Designing an antibody Fv against a Collimonas BON domain

How do you cover a surface where small hydrophobic side chains sit beside charges of both signs? This site on the BON domain protein from Collimonas fungivorans combines alanine, valine and lysine on helices with a loop carrying adjacent aspartate and arginine residues. All structures and binding effects described here are computed, and none is an experimental measurement.

Target sequence: MAGNPPSAAVSTAVDDSIITAKVKAGLLHSGDLKNLDLQVQTQNHEVTLSGFADNRAQVDTSIVVAKAVDRVTSVVNHIVIKK

Starting Fv: VH: EVQLVQSGAEVKKPGASVKVSCKASGYLFFLSNTYWVRQAPGQGLEWIGEIDIFLGTTNFNEKFKSRATLTVDTSTSTAYLELSSLRSEDTAVYYCAREYAFAYWGQGTLVTVSS VL: DIQMTQSPSSLSASVGDRVTITCKASQNIDKWLAWFQQKPGKAPKGLIYSATKLQSGVPSRFSGSGSGTDFTLTISSLQPEDFATYYCQQSHSSGRTFGQGTKVEIK

In silico complex, binder last:
Amino acid sequence: MAGNPPSAAVSTAVDDSIITAKVKAGLLHSGDLKNLDLQVQTQNHEVTLSGFADNRAQVDTSIVVAKAVDRVTSVVNHIVIKK
Amino acid sequence: EVQLVQSGAEVKKPGASVKVSCKASGYLFFLSNTYWVRQAPGQGLEWIGEIDIFLGTTNFNEKFKSRATLTVDTSTSTAYLELSSLRSEDTAVYYCAREYAFAYWGQGTLVTVSS
Amino acid sequence: DIQMTQSPSSLSASVGDRVTITCKASQNIDKWLAWFQQKPGKAPKGLIYSATKLQSGVPSRFSGSGSGTDFTLTISSLQPEDFATYYCQQSHSSGRTFGQGTKVEIK
């Protein structure tokens, strides 16, 4: 069976959906992070993390989790540390 | 401190099977694909196949598709490659690997196939 | 199937030299190219992912460039520990394909 691969725009949208799901799952499986209600958006293989954290270590771990996901090319940190 | 630790060297006769393990530590096992590569003595790198634990899918180099099986045990964070119907040309070092920002490779498993 | 062609197959250079290795894909692979370094008896080590992104812990003398079909790995100032064989790998589609490798020897 032969067929054309999906267009670049469709393949990116599929990748971005999978990336978002994997990042969210990774954050939920990280004990220190699961209660932070972080938001995850992915556009063209770039993950943006937002929401609130209690300290820098939580922010750093969130970034590591996002970077561990296949096909993530960059991570943008918009997480705000609560005073 | 991320590690992929593979099982030890194997000596097999033609027609036998081998199962190589790859235990992951130091990161969330399901976030990236585990892929397998081999390198025959003095040769380059050859992709065998890969498994996406999160999606539950596999993809194989057509050359190996009929003889290779990829599995995972999530409780031990261990991936497995099984290669059946071994031939002398299957003698190689077999590597597991994961990729992107944290590209890690196992130390390799020498599989020798001889009479 | 996607073929990856590296050049040169080997080269000799002196410490301090700028070294350039190229990799050509048989079809457009966008940015989905990685570079690896392998020393004798050792597993490959990741250097560059997504064509241009430096892996953590890799010295800044290594850089990657290109997109589409033509890619380059550059070592800006060759060091003694850079003796190795270098491989490119595509991961765009149809699994993964490695180039044939480039052996870098120091004069």

Numbering is sequential along each chain, without an antibody scheme. Initially, the heavy chain covers the target helices and target D70, while the light chain meets target H45, R71 and T73. Each candidate is made from and compared with the parent, the best design so far.

1. Heavy-chain Y100F comes with light-chain H92D. The tyrosine, in CDR-H3, lies against target D70 and R71, and the histidine's backbone, in CDR-L3, hydrogen-bonds to that arginine. Predicted affinity increases, and this becomes the parent. Both positions keep their contacts, so the hydroxyl looks dispensable. An acid near target R71 may also help, but the effects cannot be separated.

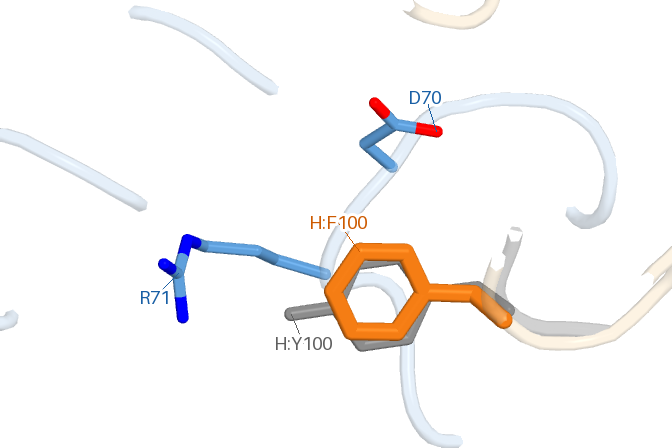
Heavy-chain Y100F beside target D70 and R71, with the old side chain gray, the new one orange and target residues blue. Only one of the repeated predictions is pictured each time, with dashes for its possible hydrogen bonds; the discussion ignores those that don't recur across predictions.

2. Heavy-chain R98Y/A101G changes CDR-H3 residues that graze target A68 and K67, respectively. The candidate ranks lower and is dropped. Neither replacement holds a steady contact, and heavy-chain F100 leaves target D70. A bulky ring and a flexible glycine may together unsettle the loop.

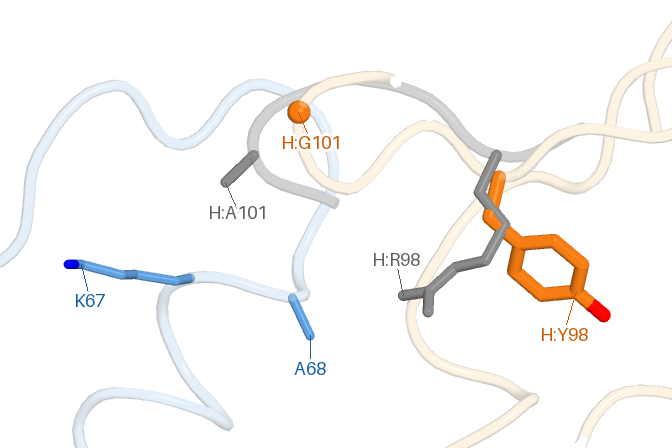
Heavy-chain R98Y/A101G with target K67 and A68.

3. Heavy-chain R98F/F100R joins light-chain W32Y. The original arginine brushes target A68, the phenylalanine covers target D70 and R71, and the tryptophan spans target H45, R71 and T73. The predicted loss is large, so the parent stays. The binder shifts: heavy-chain F98 has no steady contact, heavy-chain R100 bonds to the target K67 backbone, and light-chain Y32 retains only target H45. New polar contacts to target D70 apparently cannot replace the aromatic cover over target R71.

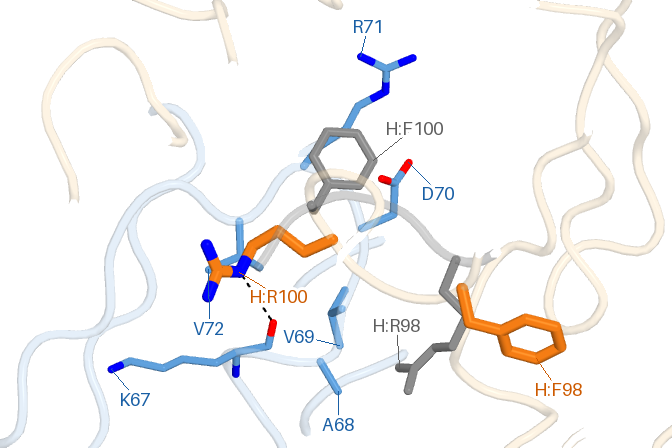
Heavy-chain R98F/F100R along target K67 through V72.

4. Heavy-chain S32Y/L55Q replaces a CDR-H1 serine hydrogen-bonded to target D70 and a CDR-H2 leucine skimming target I18 and K22. Computed binding goes down, and neither is kept. The glutamine contacts target I18 and the tyrosine meets target A68, but target D70 loses its bonds to the serine and the heavy-chain N33 backbone. The ring may be too large here.

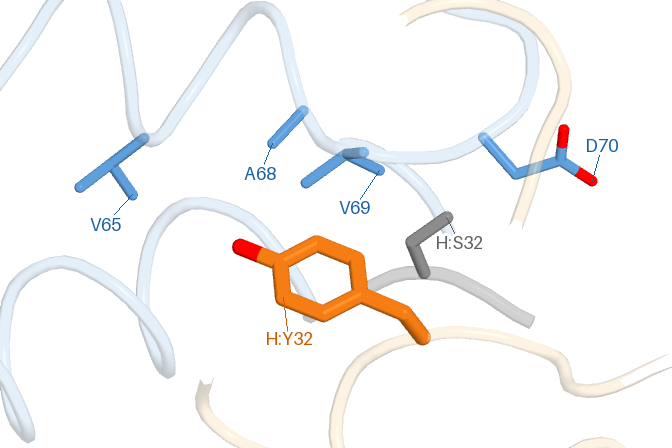
Heavy-chain S32Y near target V65, A68, V69 and D70.

5. Heavy-chain F30Y/F54S alters rings that rest on a target helix, the first at H29 and the second across A21, K22 and A25. The calculation disfavors the pair, leaving the parent in place. The tyrosine keeps target H29, whereas the serine only just reaches target K22. Lost hydrophobic coverage at heavy-chain position 54 is the likelier cause.

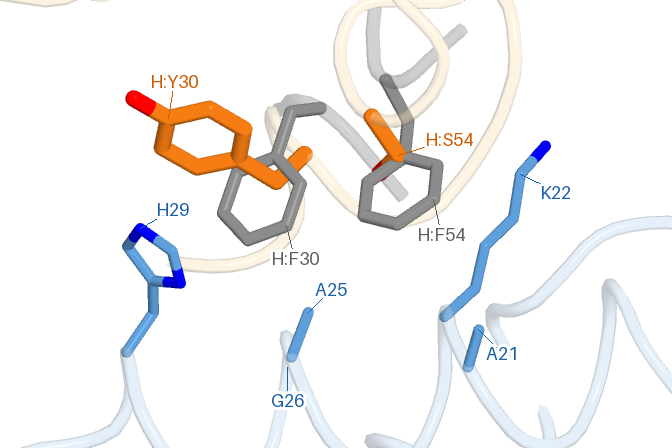
Heavy-chain F30Y/F54S facing target A21, K22, A25 and H29.

6. Heavy-chain S32A/E99F accompanies light-chain S91T. The heavy-chain serine bonds to target D70, the glutamate grazes that same acid, and the light-chain serine's backbone bonds to target R71. A predicted gain makes this the new parent. The alanine and phenylalanine touch the target only lightly, the threonine keeps the backbone bond, and heavy-chain Y35 now bonds to target D70. Removing a negative charge beside that aspartate plausibly helps, even though target R71 loses its bond to light-chain D92 and now sits near light-chain R96.

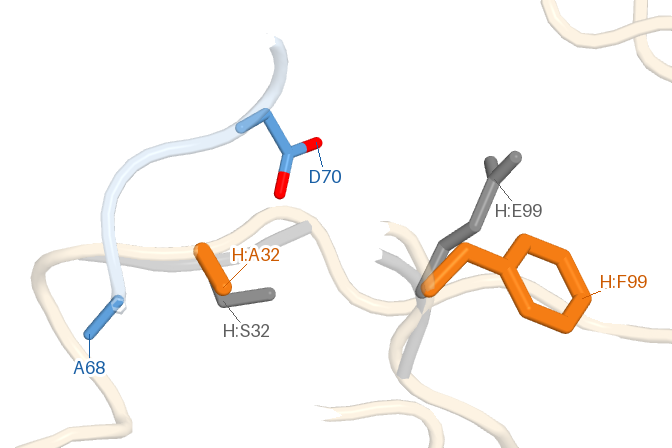
Heavy-chain S32A/E99F beside target A68 and D70.

7. Heavy-chain Y27H is combined with light-chain K31R/K53T. The tyrosine has no lasting contact, while both lysines lie against target T73, light-chain K53 also bonding to its backbone. Predicted affinity decreases sharply, and the set is discarded. The arginine bonds to target N44, the histidine and threonine stay clear of the target, and heavy-chain N33 loses target D70. Disruption at target D70 and T73 probably outweighs the new bond.

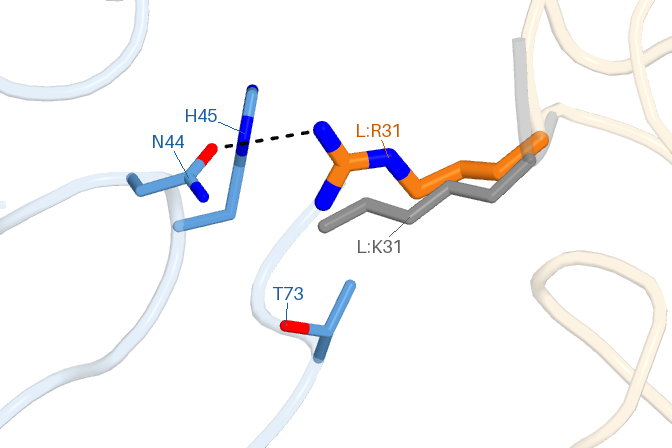
Light-chain K31R with target N44, H45 and T73.

8. Heavy-chain F102M is paired with light-chain R96V. The phenylalanine sits on target V64, K67 and A68, and the CDR-L3 arginine is close to the likewise positive target R71. The candidate ranks higher and becomes the parent. Methionine covers the same patch, valine makes no steady contact, and light-chain K31 gains a hydrogen bond to target H45. Relief of repulsion is a reasonable explanation, though the flexible methionine may also fit better.

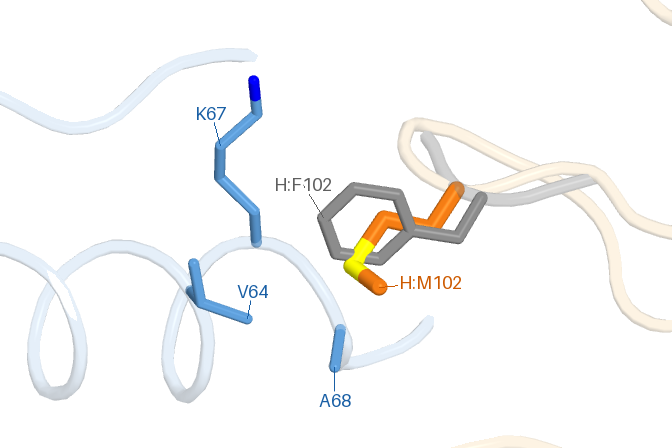
Heavy-chain F102M against target V64, K67 and A68.

9. Heavy-chain F30P/Y35F/F99D replaces, in order, a ring over target A25, G26 and H29, a hydrogen-bond partner of target D70, and a ring grazing that aspartate. Computed binding goes down steeply, so the parent stands. The proline and new phenylalanine lack steady contacts, and heavy-chain D99 presses an acid against target D70. Repulsion, lost helix coverage and the missing hydroxyl could all contribute.

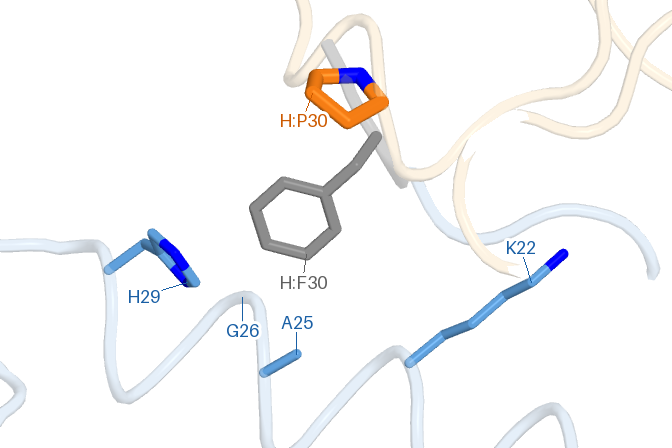
Heavy-chain F30P near target K22, A25, G26 and H29.

10. Heavy-chain F100I comes with light-chain Y49H. The phenylalanine covers target D70 and R71, and the framework tyrosine touches target T73 and bonds to its backbone. The result is a predicted loss, and neither carries forward. Isoleucine reaches only target R71, while histidine touches target T73 without the bond. Both replacements may be too short for these roles.

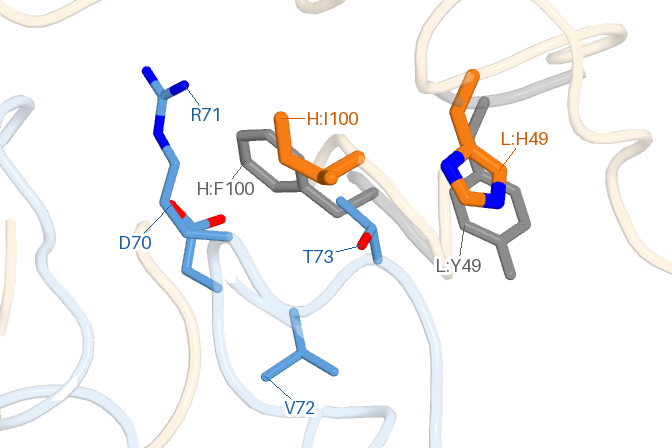
Heavy-chain F100I and light-chain Y49H along target D70 through T73.

11. Heavy-chain Y35F/F54T changes the tyrosine bonded to target D70 and the ring across target A21, K22 and A25. This ranks lower and is set aside. The hydrogen bond disappears, and threonine contacts only target K22. As in candidate 5, a small polar residue seems unable to cover the alanines, although the hydroxyl may matter too.

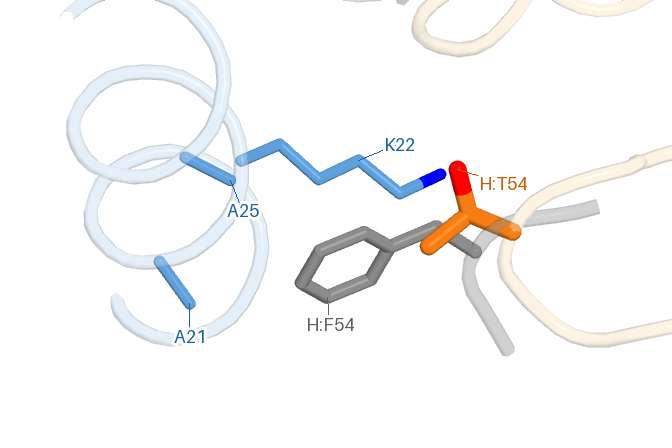
Heavy-chain F54T facing target A21, K22 and A25.

12. Heavy-chain F99D/F100Y exchanges neighboring rings, the first brushing target D70 and the second covering target D70 and R71. The calculation strongly disfavors it, and the parent is retained. Tyrosine keeps those contacts and adds a backbone bond to target D70, but the heavy-chain N33 backbone bond is lost. Heavy-chain D99 again crowds the target acid, making repulsion the leading suspect.

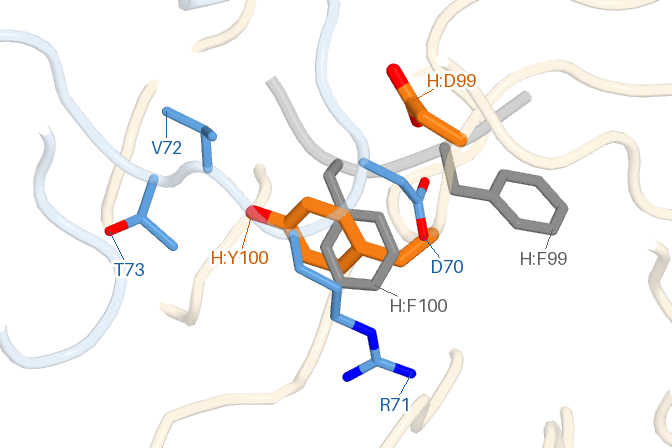
Heavy-chain F99D/F100Y near target D70 through T73, with the parent laid onto the new pose.

13. Heavy-chain F99Y and light-chain D92F replace residues in marginal contact with target D70 and R71, respectively. Predicted affinity is essentially unchanged, and the parent stays. The tyrosine has no steady contact, and the phenylalanine only skims target R71. Heavy-chain position 99 seems to accept either neutral ring, and the light-chain acid appears unnecessary.

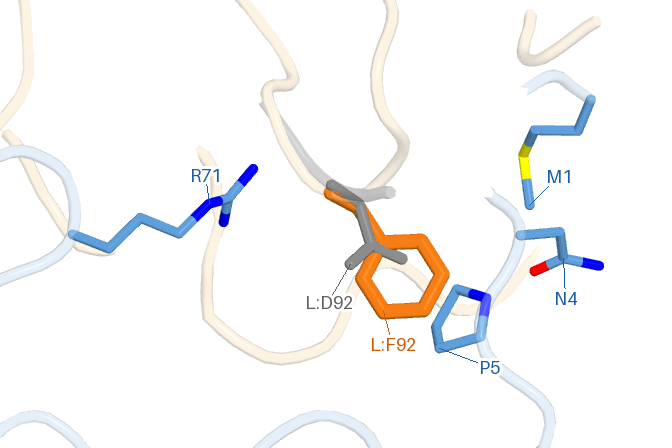
Light-chain D92F with target M1, N4, P5 and R71.

14. In heavy-chain A32S/A101I/M102D, the first alanine grazes target A68 and D70, the second meets target K67, and the methionine covers target V64, K67 and A68. Predicted affinity decreases, so none is kept. Serine bonds to the target A68 backbone and isoleucine extends to target S74, but aspartate retains only target K67, without a salt bridge. Despite its lysine, this patch probably prefers a nonpolar partner.

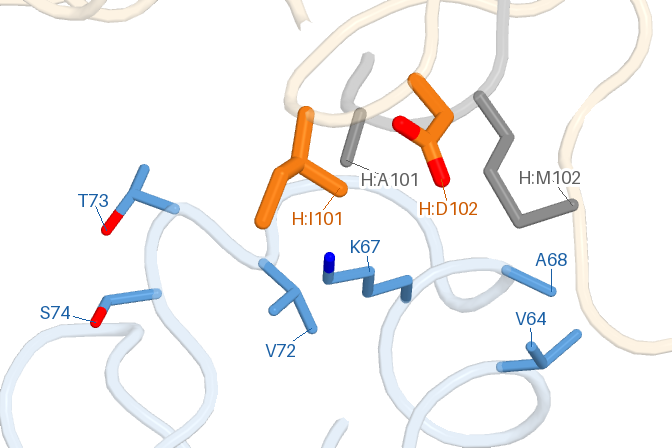
Heavy-chain A101I/M102D near target V64, K67, A68 and S74.

15. Light-chain K31T/D92E/S93F changes a lysine that bonds to target H45 and touches target T73, an aspartate grazing target R71, and a serine without steady contact. Computed binding stays about level, and the parent remains. Glutamate forms a salt bridge with target R71, while threonine and phenylalanine do not engage. The bridge may offset the lost lysine contacts, or both may count for little.

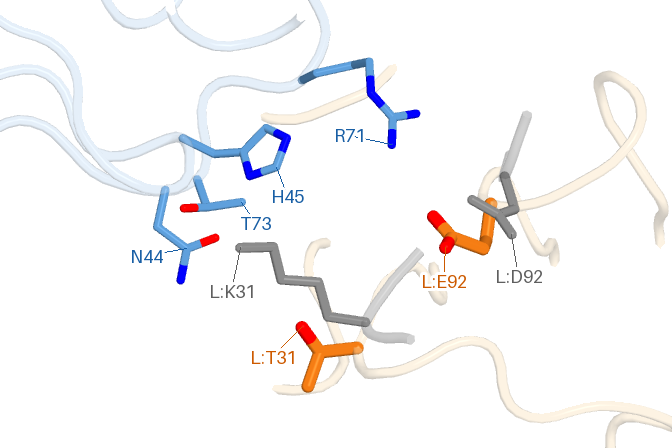
Light-chain K31T/D92E with target N44, H45, R71 and T73.

The best design overall is candidate 8, carrying heavy-chain S32A/E99F/Y100F/F102M and light-chain S91T/H92D/R96V. It ranks far higher than the starting Fv, and its interface is predicted with confidence.

Final Fv: VH: EVQLVQSGAEVKKPGASVKVSCKASGYLFFLANTYWVRQAPGQGLEWIGEIDIFLGTTNFNEKFKSRATLTVDTSTSTAYLELSSLRSEDTAVYYCARFFAMAYWGQGTLVTVSS VL: DIQMTQSPSSLSASVGDRVTITCKASQNIDKWLAWFQQKPGKAPKGLIYSATKLQSGVPSRFSGSGSGTDFTLTISSLQPEDFATYYCQQTDSSGVTFGQGTKVEIK

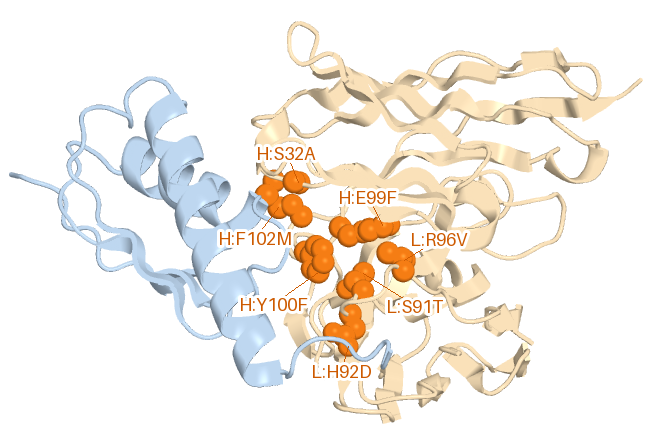
The final complex, with the target pale blue, the binder pale orange and side chains that differ from the start as orange spheres.

What does this target want? Every candidate combines substitutions, so individual preferences are inferences. On the helices, the predictions favor broad nonpolar coverage: heavy-chain F54 over target A21, K22 and A25, a ring at heavy-chain position 30 against target H29, and heavy-chain M102 across target V64, K67 and A68. Heavy-chain R98 and A101 are best retained alongside them.

Around the charged loop, they favor neutral partners. Target D70 takes hydrogen bonds from heavy-chain Y35 and the heavy-chain N33 backbone, with a small residue at heavy-chain position 32 and an uncharged ring at 99. Heavy-chain F100 and light-chain W32 cover target R71, the light-chain T91 backbone bonds to it, and light-chain Y49 and K53 meet target T73.

The predictions argue against acids at heavy-chain positions 99 and 102, a positive charge at light-chain position 96, and shrinking the rings at heavy-chain positions 30, 54 and 100. Avoiding like charges while preserving coverage looks more useful here than adding a hydrogen bond or salt bridge.